The target is a phosphohydrolase from Bacteroidota: MQTENLHTPRCIRTFTGQYVNVFQPDPETINIQDIAHHLSMQCRFGGALPEHYSVAQHSFHVSEMVDPKHRLAALLHDASEAYLVDVPSPVKKELRDYRHIEDGLMRVIAQKFGFQYPFVPEVHAADQQLLLQEWDCLMLGNWQNWKHTIMFCQPGNAKRWFLKQFESLTK

The starting binder is a nanobody, numbered sequentially along its chain: QVQLQESGGGLVQAGGSLRLSCAASGSDSRMGFVGWYRQAPGKQRELVAVIFEDVGNYADSVKGRFTISRDNAKNTVYLQMDSLRPEDTAVYYCNALFRDSAGQQYWGQGTQVTVSS

Computed backbone of the complex, before any changes:
Amino acid sequence: MQTENLHTPRCIRTFTGQYVNVFQPDPETINIQDIAHHLSMQCRFGGALPEHYSVAQHSFHVSEMVDPKHRLAALLHDASEAYLVDVPSPVKKELRDYRHIEDGLMRVIAQKFGFQYPFVPEVHAADQQLLLQEWDCLMLGNWQNWKHTIMFCQPGNAKRWFLKQFESLTK
Amino acid sequence: QVQLQESGGGLVQAGGSLRLSCAASGSDSRMGFVGWYRQAPGKQRELVAVIFEDVGNYADSVKGRFTISRDNAKNTVYLQMDSLRPEDTAVYYCNALFRDSAGQQYWGQGTQVTVSS
Repeated sequence: MQTENLHTPRCIRTFTGQYVNVFQPDPETINIQDIAHHLSMQCRFGGALPEHYSVAQHSFHVSEMVDPKHRLAALLHDASEAYLVDVPSPVKKELRDYRHIEDGLMRVIAQKFGFQYPFVPEVHAADQQLLLQEWDCLMLGNWQNWKHTIMFCQPGNAKRWFLKQFESLTK
Repeated sequence: QVQLQESGGGLVQAGGSLRLSCAASGSDSRMGFVGWYRQAPGKQRELVAVIFEDVGNYADSVKGRFTISRDNAKNTVYLQMDSLRPEDTAVYYCNALFRDSAGQQYWGQGTQVTVSS
């Protein structure tokens, strides 16, 4: 039985009420509802885009850009950010401890949901390709170059599409 | 060879309704993420509605008037267009990703919708 306590050391309290120790993650405290919700509530680029564009929406698009056998890994490639928050690459590159914690958390997530980590090159390539489109289209405003069916969707839709994709891949 | 075929367009008076269909042929794979777009003369193509599984989303200009839906048994997606306005006049295109592909998008040839006042 989980006692509610703001001062629970080394833990983050999640949307579903789990207390997750991000330094020594217990897979029993990690669930897809928390991941989908948290990622849908976090904006890419630190909120610098003109509309809400979530990590959940990003993850959904990446999952559509890869061969079906890699789709689950692509969908969940940023899942650690549900607990650690999206940190821009220039900053993350300088934060060795963050990357170490992220790596450990991703290994637990990958084992729990059954996908390959470290990621295969195809997942990295899709993520990078989408980043370039997001930069050109959403940040710089060249909307005619956007190759996905929707540019901005609200957190609720992003969460629902993320969960539906997850369900379709884990049936 | 995979093909998408739109149908259901035509001429209708303002306030009327039409139902567009986007049917897939030449593939054993189910359509995944599907969108309807439209392009009026002299304008850029714009998103109208999208659907993934049973979850749809709409452009603000059509929200409350248009409904996107799918029938997986027929591998078909529909756009029910109610309370049509002259500004809805455009060629409507279907765009789909198939579940067995890695990001390959397919487009239909389009169907004309004309709303007279």

The site on the target combines helical residues, including Phe60, Glu64, Arg71, Asn157, Trp161, Lys164 and Gln165, with loop residues such as Val66, Asp67 and Lys147 through Ile150. None of these binders has been made or tested; structures and outcomes alike are computed.

## Position 57

Is the binder swap p.Asn57Asp affinity-enhancing, affinity-reducing or neutral? It is predicted to be strongly enhancing. In CDR2, Asn57 rests against the target's Asn157 and Trp161. Aspartate keeps both contacts and adds a hydrogen bond to Asn157, plausibly because a carboxylate is a good acceptor for that amide. This mutant becomes the running best.

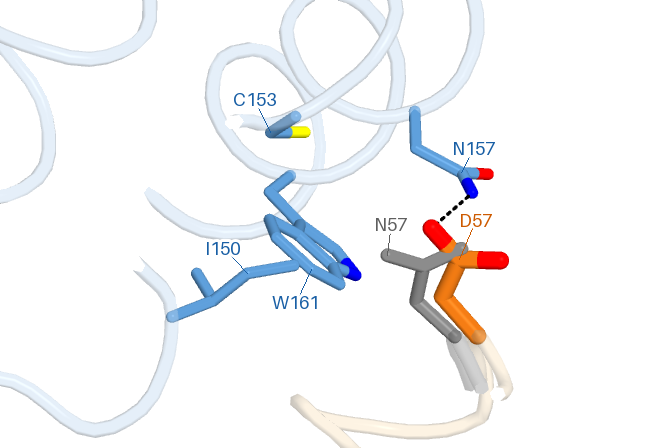
The p.Asn57Asp swap near target Asn157 and Trp161, with the old side chain gray, the new orange and target residues blue. In every panel, a dashed line is a polar contact in that particular model; some don't hold up in repeat predictions, and the text doesn't count them.

## Position 99

Does p.Arg99Met, in CDR3, make a stronger or weaker binder? Neither; predicted binding is comparable. Methionine gives up hydrogen bonds to the target's Gln165 and Ser168 but removes a positive charge beside its Arg71, effects that may cancel. The backbone bond to Arg71 survives, and the running best stands.

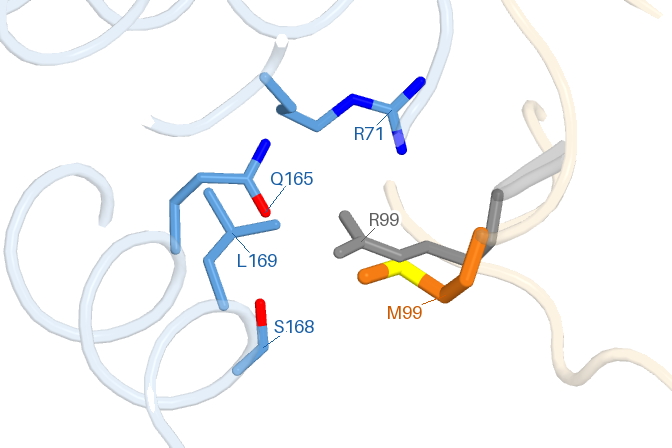
The p.Arg99Met swap near target Arg71, Gln165 and Ser168.

## Position 102

Would p.Ala102Ile be an upgrade? No, a predicted downgrade. This CDR3 alanine touches the target's Val66, and isoleucine also reaches Met65 and Asp67. Extra contact need not help: a greasy group may sit poorly beside an aspartate.

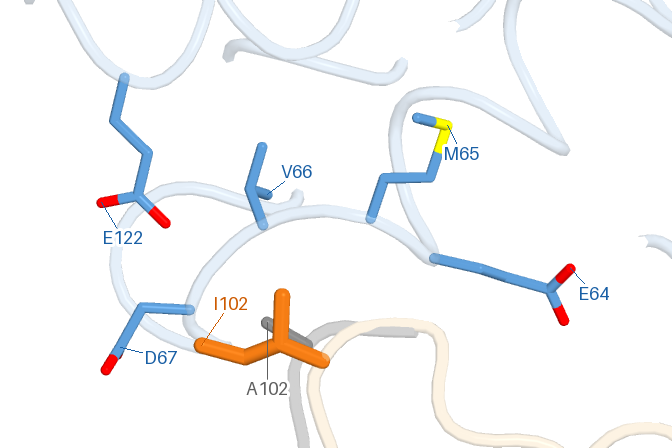
The p.Ala102Ile swap near target Met65, Val66 and Asp67.

## Positions 99 and 102

How would you categorise p.Arg99Asn with p.Ala102Ile? Sharply affinity-reducing, as modelled. Isoleucine again meets the target's Asp67, while asparagine keeps only the backbone bond to Arg71. The pair fares worse than isoleucine alone, suggesting asparagine adds a cost, though its contacts match methionine's and cannot say why.

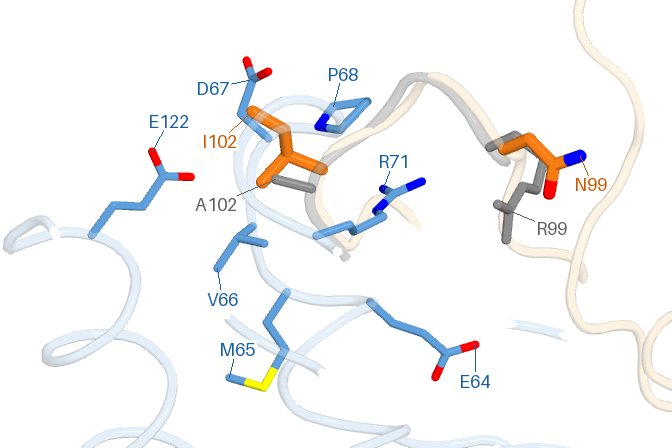
The p.Arg99Asn and p.Ala102Ile swaps near target Val66, Asp67 and Arg71.

## Positions 97 and 99

With p.Leu97Arg and p.Arg99Met, is binding stronger or weaker? Stronger, by prediction. In CDR3, Leu97 merely lies against the target's Glu64; arginine adds a salt bridge to it and a hydrogen bond to His148. Since Met99 alone is neutral, Arg97 probably supplies the gain. Both swaps enter the running best.

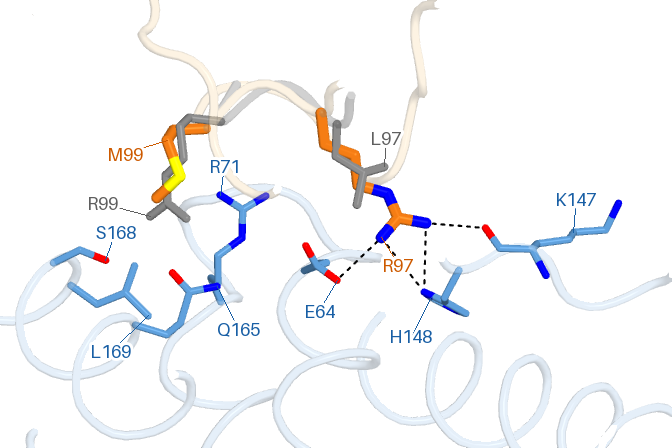
The p.Leu97Arg and p.Arg99Met swaps near target Glu64, Arg71 and His148.

## Positions 33 and 101

Suppose we introduce p.Phe33Thr and p.Ser101Gln: an upgrade? Yes, a predicted upgrade. In CDR1, Phe33 contacts the target's Phe60, Thr149 and Trp161. Threonine keeps only Trp161 of these, but its hydroxyl bonds to Glu64. CDR3's Gln101 retains serine's backbone bond to the target's Arg71.

The new hydrogen bond is a tempting explanation, but neither swap is tried alone. Both join the running best, where Arg97 now lies against the target's Glu64 without the salt bridge and bonds to the Lys147 backbone.

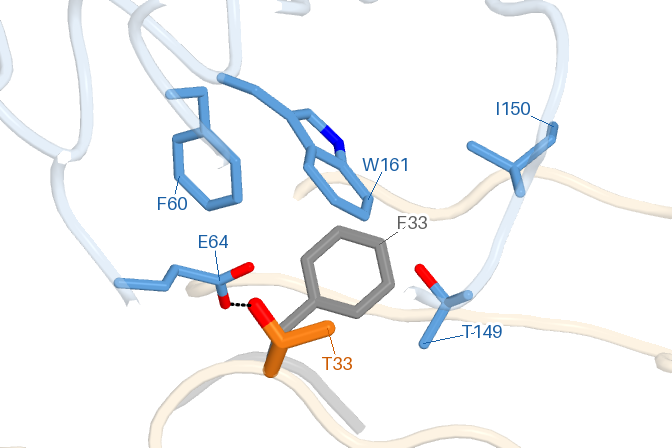
The p.Phe33Thr swap near target Phe60, Glu64, Thr149 and Trp161.

## Positions 52 and 97

Where do p.Phe52Tyr and p.Arg97Tyr fall: enhancing, reducing or neutral? Reducing, in the prediction. CDR2's Phe52 nestles among the target's Phe60, Trp161, Lys164 and Gln165; tyrosine keeps them all and hydrogen-bonds to Gln165. Tyr97, however, loses the bond to the target's Lys147 and brings no positive charge to Glu64. Either swap could be responsible.

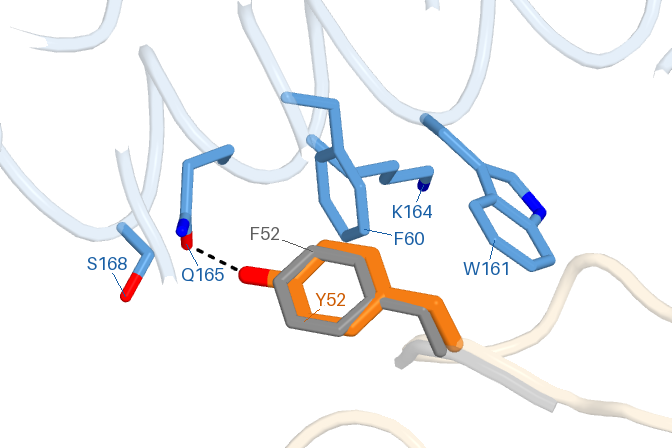
The p.Phe52Tyr swap near target Phe60, Trp161, Lys164 and Gln165.

## Positions 52 and 53

Would p.Phe52Arg with p.Glu53Lys bind more strongly or more weakly? Much more weakly, by prediction, and the model cannot place this mutant reliably. Both original CDR2 residues touch the target's Lys164, so two new positive charges may repel it, though that remains conjecture.

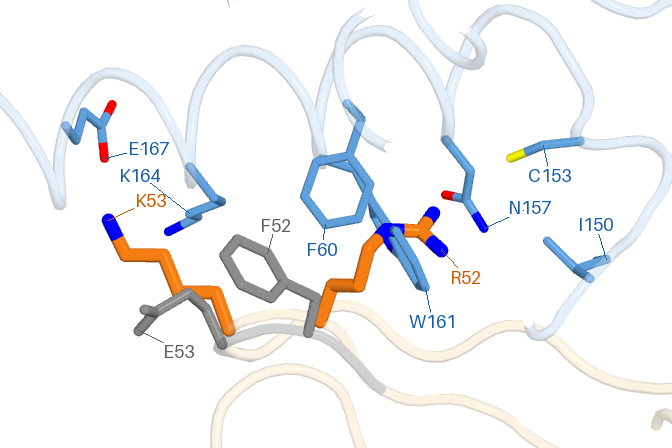
The p.Phe52Arg and p.Glu53Lys swaps overlaid on the earlier design's pose, near target Trp161 and Lys164.

## Positions 30 and 52

Is p.Arg30Lys with p.Phe52Ser an upgrade? No, a steep predicted downgrade. CDR1's Arg30 only grazes the target's Ser168, and lysine finds no lasting partner. Serine keeps just Trp161 of phenylalanine's target neighbours, making the missing ring the likelier cause.

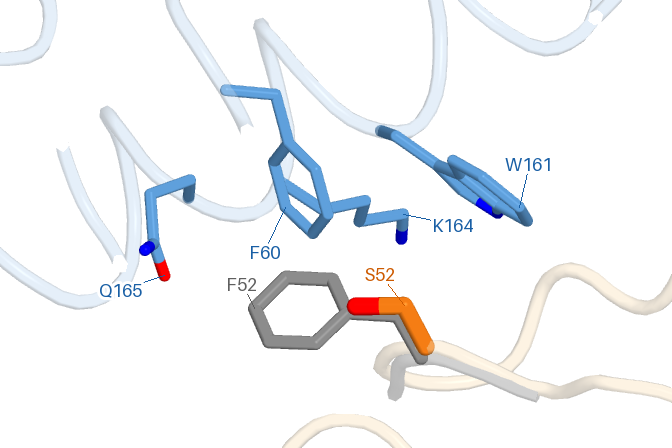
The p.Phe52Ser swap near target Phe60, Trp161, Lys164 and Gln165.

## Positions 52 and 97 again

Which category fits p.Phe52Leu with p.Arg97Tyr? Strongly affinity-reducing, as computed, with no trustworthy binding arrangement to inspect. Tyr97 fares less badly alongside Tyr52, hinting that leucine cannot replace a flat ring against the target's Phe60 and Trp161.

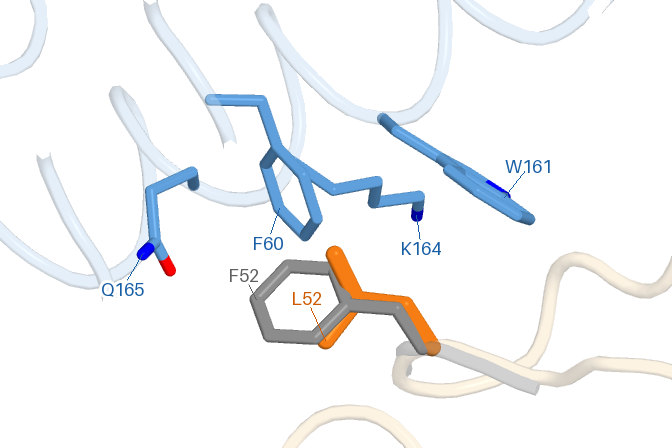
The p.Phe52Leu swap near target Phe60 and Trp161.

## Positions 33 and 51

Do p.Thr33Ile and p.Ile51Leu strengthen or weaken binding? They are expected to weaken it. Ile33 covers the target's Phe60, Glu64, Thr149 and Trp161, but lacks a hydroxyl for Glu64. In CDR2, Leu51 loses isoleucine's faint touch on Trp161. The lost hydrogen bond may matter, but the swaps are not separated.

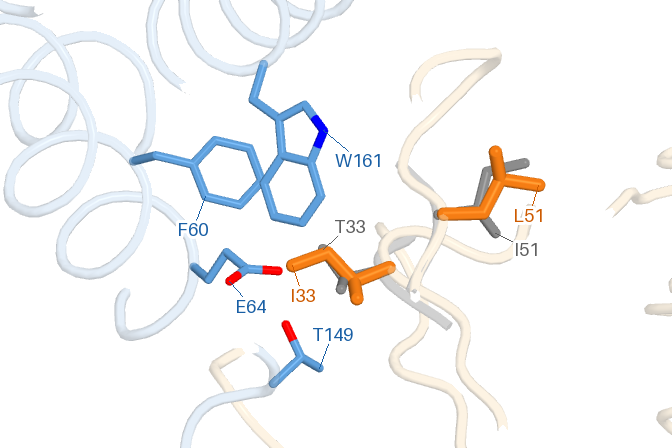
The p.Thr33Ile and p.Ile51Leu swaps near target Glu64, Thr149 and Trp161.

## Positions 50 and 100

Would p.Val50Gln plus p.Asp100Ser improve matters? No, a downgrade is predicted. In CDR2, glutamine keeps valine's contacts with the target's Thr149 and Trp161, adding hydrogen bonds to Thr149 and the Ile150 backbone. CDR3 position 100 skims the target's Pro68 either way. Binder Asp57 loses touch with Ile150, but the contacts offer no clear explanation.

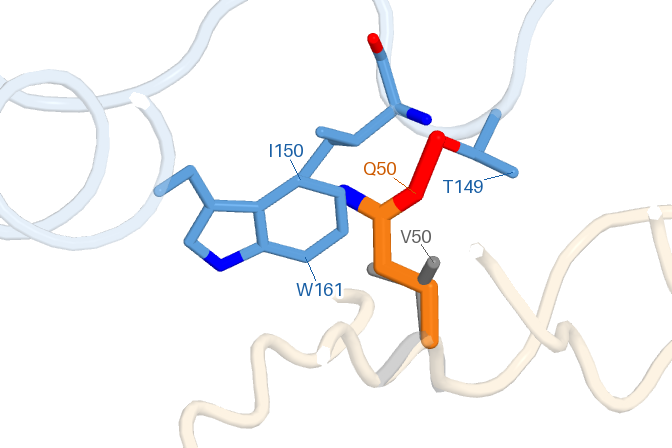
The p.Val50Gln swap near target Thr149, Ile150 and Trp161.

## Another pairing at 52 and 97

How should we classify p.Phe52Trp with p.Arg97Gly? Heavily affinity-reducing, in the model. Tryptophan gains a bond to the target's Trp161 backbone but loses Lys164. Glycine abandons the target's Glu64 and Lys147, and binder Gln105 also releases Lys147. Both a larger ring and a loosened CDR3 could contribute.

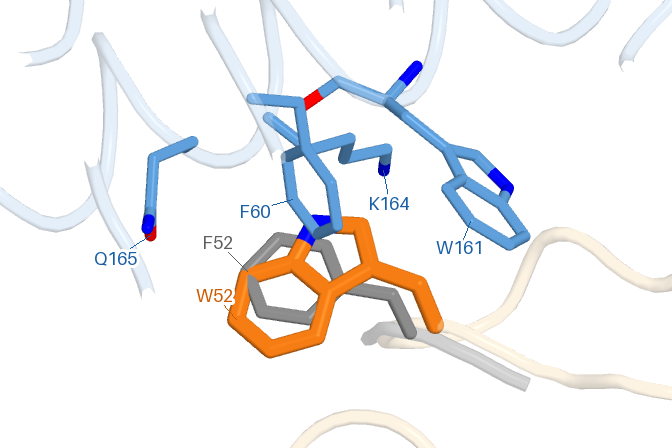
The p.Phe52Trp swap near target Phe60, Trp161 and Lys164.

## Positions 33 and 105

Stronger or weaker with p.Thr33Leu and p.Gln105Glu? Weaker, by prediction. Leucine touches the target's Glu64, Thr149 and Trp161 but, like isoleucine, cannot hydrogen-bond to Glu64. CDR3's Glu105 loses glutamine's bond to the target's Lys147 backbone, plausibly because a carboxylate has no hydrogen to donate. Either loss could count.

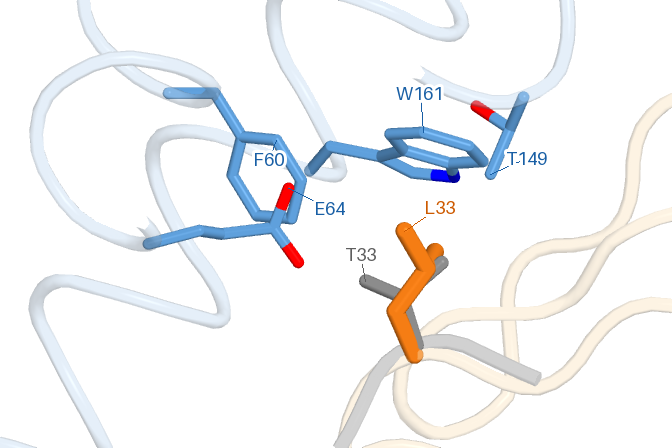
The p.Thr33Leu swap near target Glu64, Thr149 and Trp161.

## Position 102 again

Does p.Ala102Leu count as an upgrade? No, a large predicted downgrade. Leucine keeps alanine's contact with the target's Val66 and extends to Asp67, as isoleucine does. Both swaps, each tried alone, suggest this spot tolerates little hydrophobic bulk.

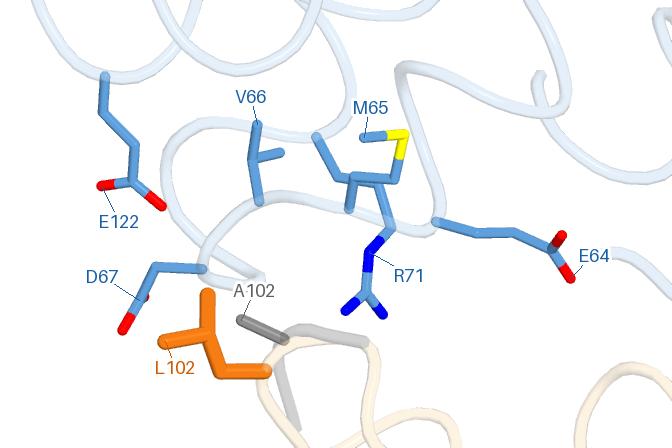
The p.Ala102Leu swap near target Val66 and Asp67.

## Returning to 52 and 97

Are p.Phe52Leu and p.Arg97Glu enhancing, reducing or neutral? Severely reducing, as predicted, and the docking is too uncertain to read contacts from. The mutant removes the ring beside the target's Trp161 and would put a negative charge by its Glu64; either could be costly.

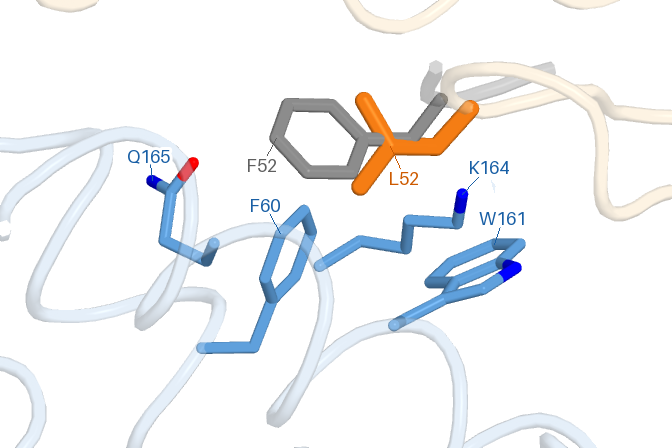
The p.Phe52Leu swap near target Phe60, Trp161 and Gln165.

## Positions 51 and 52

Would you call p.Ile51Leu with p.Phe52Trp stronger or weaker? Far weaker, as modelled. Leu51 again drifts from the target's Trp161, while tryptophan keeps all of phenylalanine's neighbours and bonds to the Trp161 backbone. The contacts do not explain so large a drop, though the bigger ring may fit awkwardly.

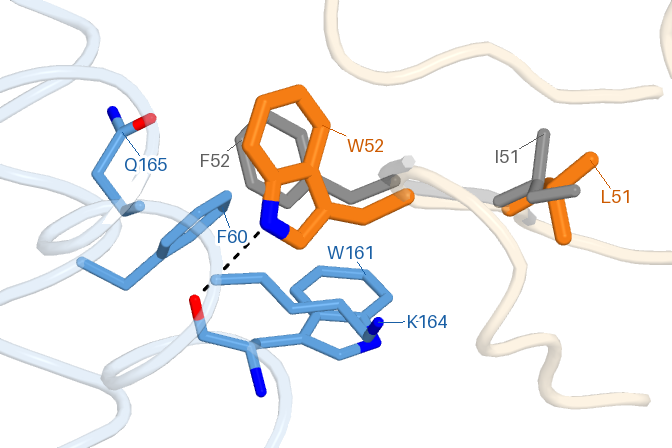
The p.Ile51Leu and p.Phe52Trp swaps near target Phe60, Trp161 and Lys164.

## Positions 55 and 100

Suppose we make p.Val55Tyr and p.Asp100Met: an upgrade? No, a major predicted downgrade. CDR2's Val55 sits against the target's Arg160, Trp161 and Lys164, with a backbone bond to Trp161. Tyrosine gains a hydrogen bond to Asn157 but loses that backbone bond and Lys164, while Met100 settles against the target's Pro68. Tyrosine may displace CDR2, although both mutants that replace Asp100 lose ground.

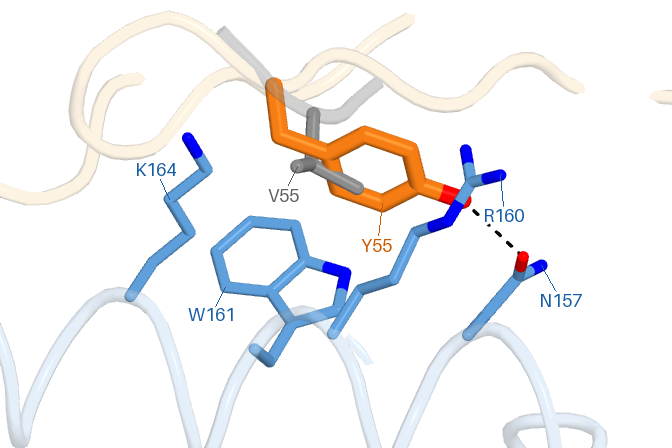
The p.Val55Tyr swap near target Asn157, Arg160, Trp161 and Lys164.

## What this target wants

The overall best carries p.Phe33Thr, p.Asn57Asp, p.Leu97Arg, p.Arg99Met and p.Ser101Gln. It is predicted to bind far better than the start, with a confidently modelled interface.

Its sequence is: QVQLQESGGGLVQAGGSLRLSCAASGSDSRMGTVGWYRQAPGKQRELVAVIFEDVGDYADSVKGRFTISRDNAKNTVYLQMDSLRPEDTAVYYCNARFMDQAGQQYWGQGTQVTVSS

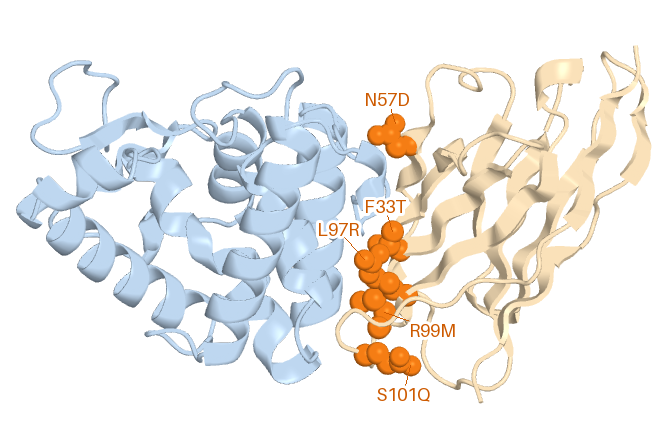
The final complex, with the target pale blue, the binder pale orange and side chains differing from the start as orange spheres.

The predictions favor a hydrophobic CDR2 core, with Val50, Phe52 and Val55 around the target's Trp161. Every mutant replacing Phe52 falls behind, though each carries a second swap. At the rim, they favor binder Asp57 bonding to the target's Asn157, and retain Glu53 and Asp54 beside its Lys164.

Near the target's Glu64, they favor a small hydrogen-bond donor at binder position 33 and arginine at 97, with Gln105 bonding to the target's Lys147 backbone. Binder positions 99, 101 and 103 hold on through their backbones, although the side chain at 99 still seems to matter, and 102 is best kept small.

They disfavor hydrophobic bulk at binder position 102 and, less certainly, greasy residues at 33, positive charge facing the target's Lys164, and negative charge facing its Glu64. Extra contacts alone do not guarantee better predicted binding.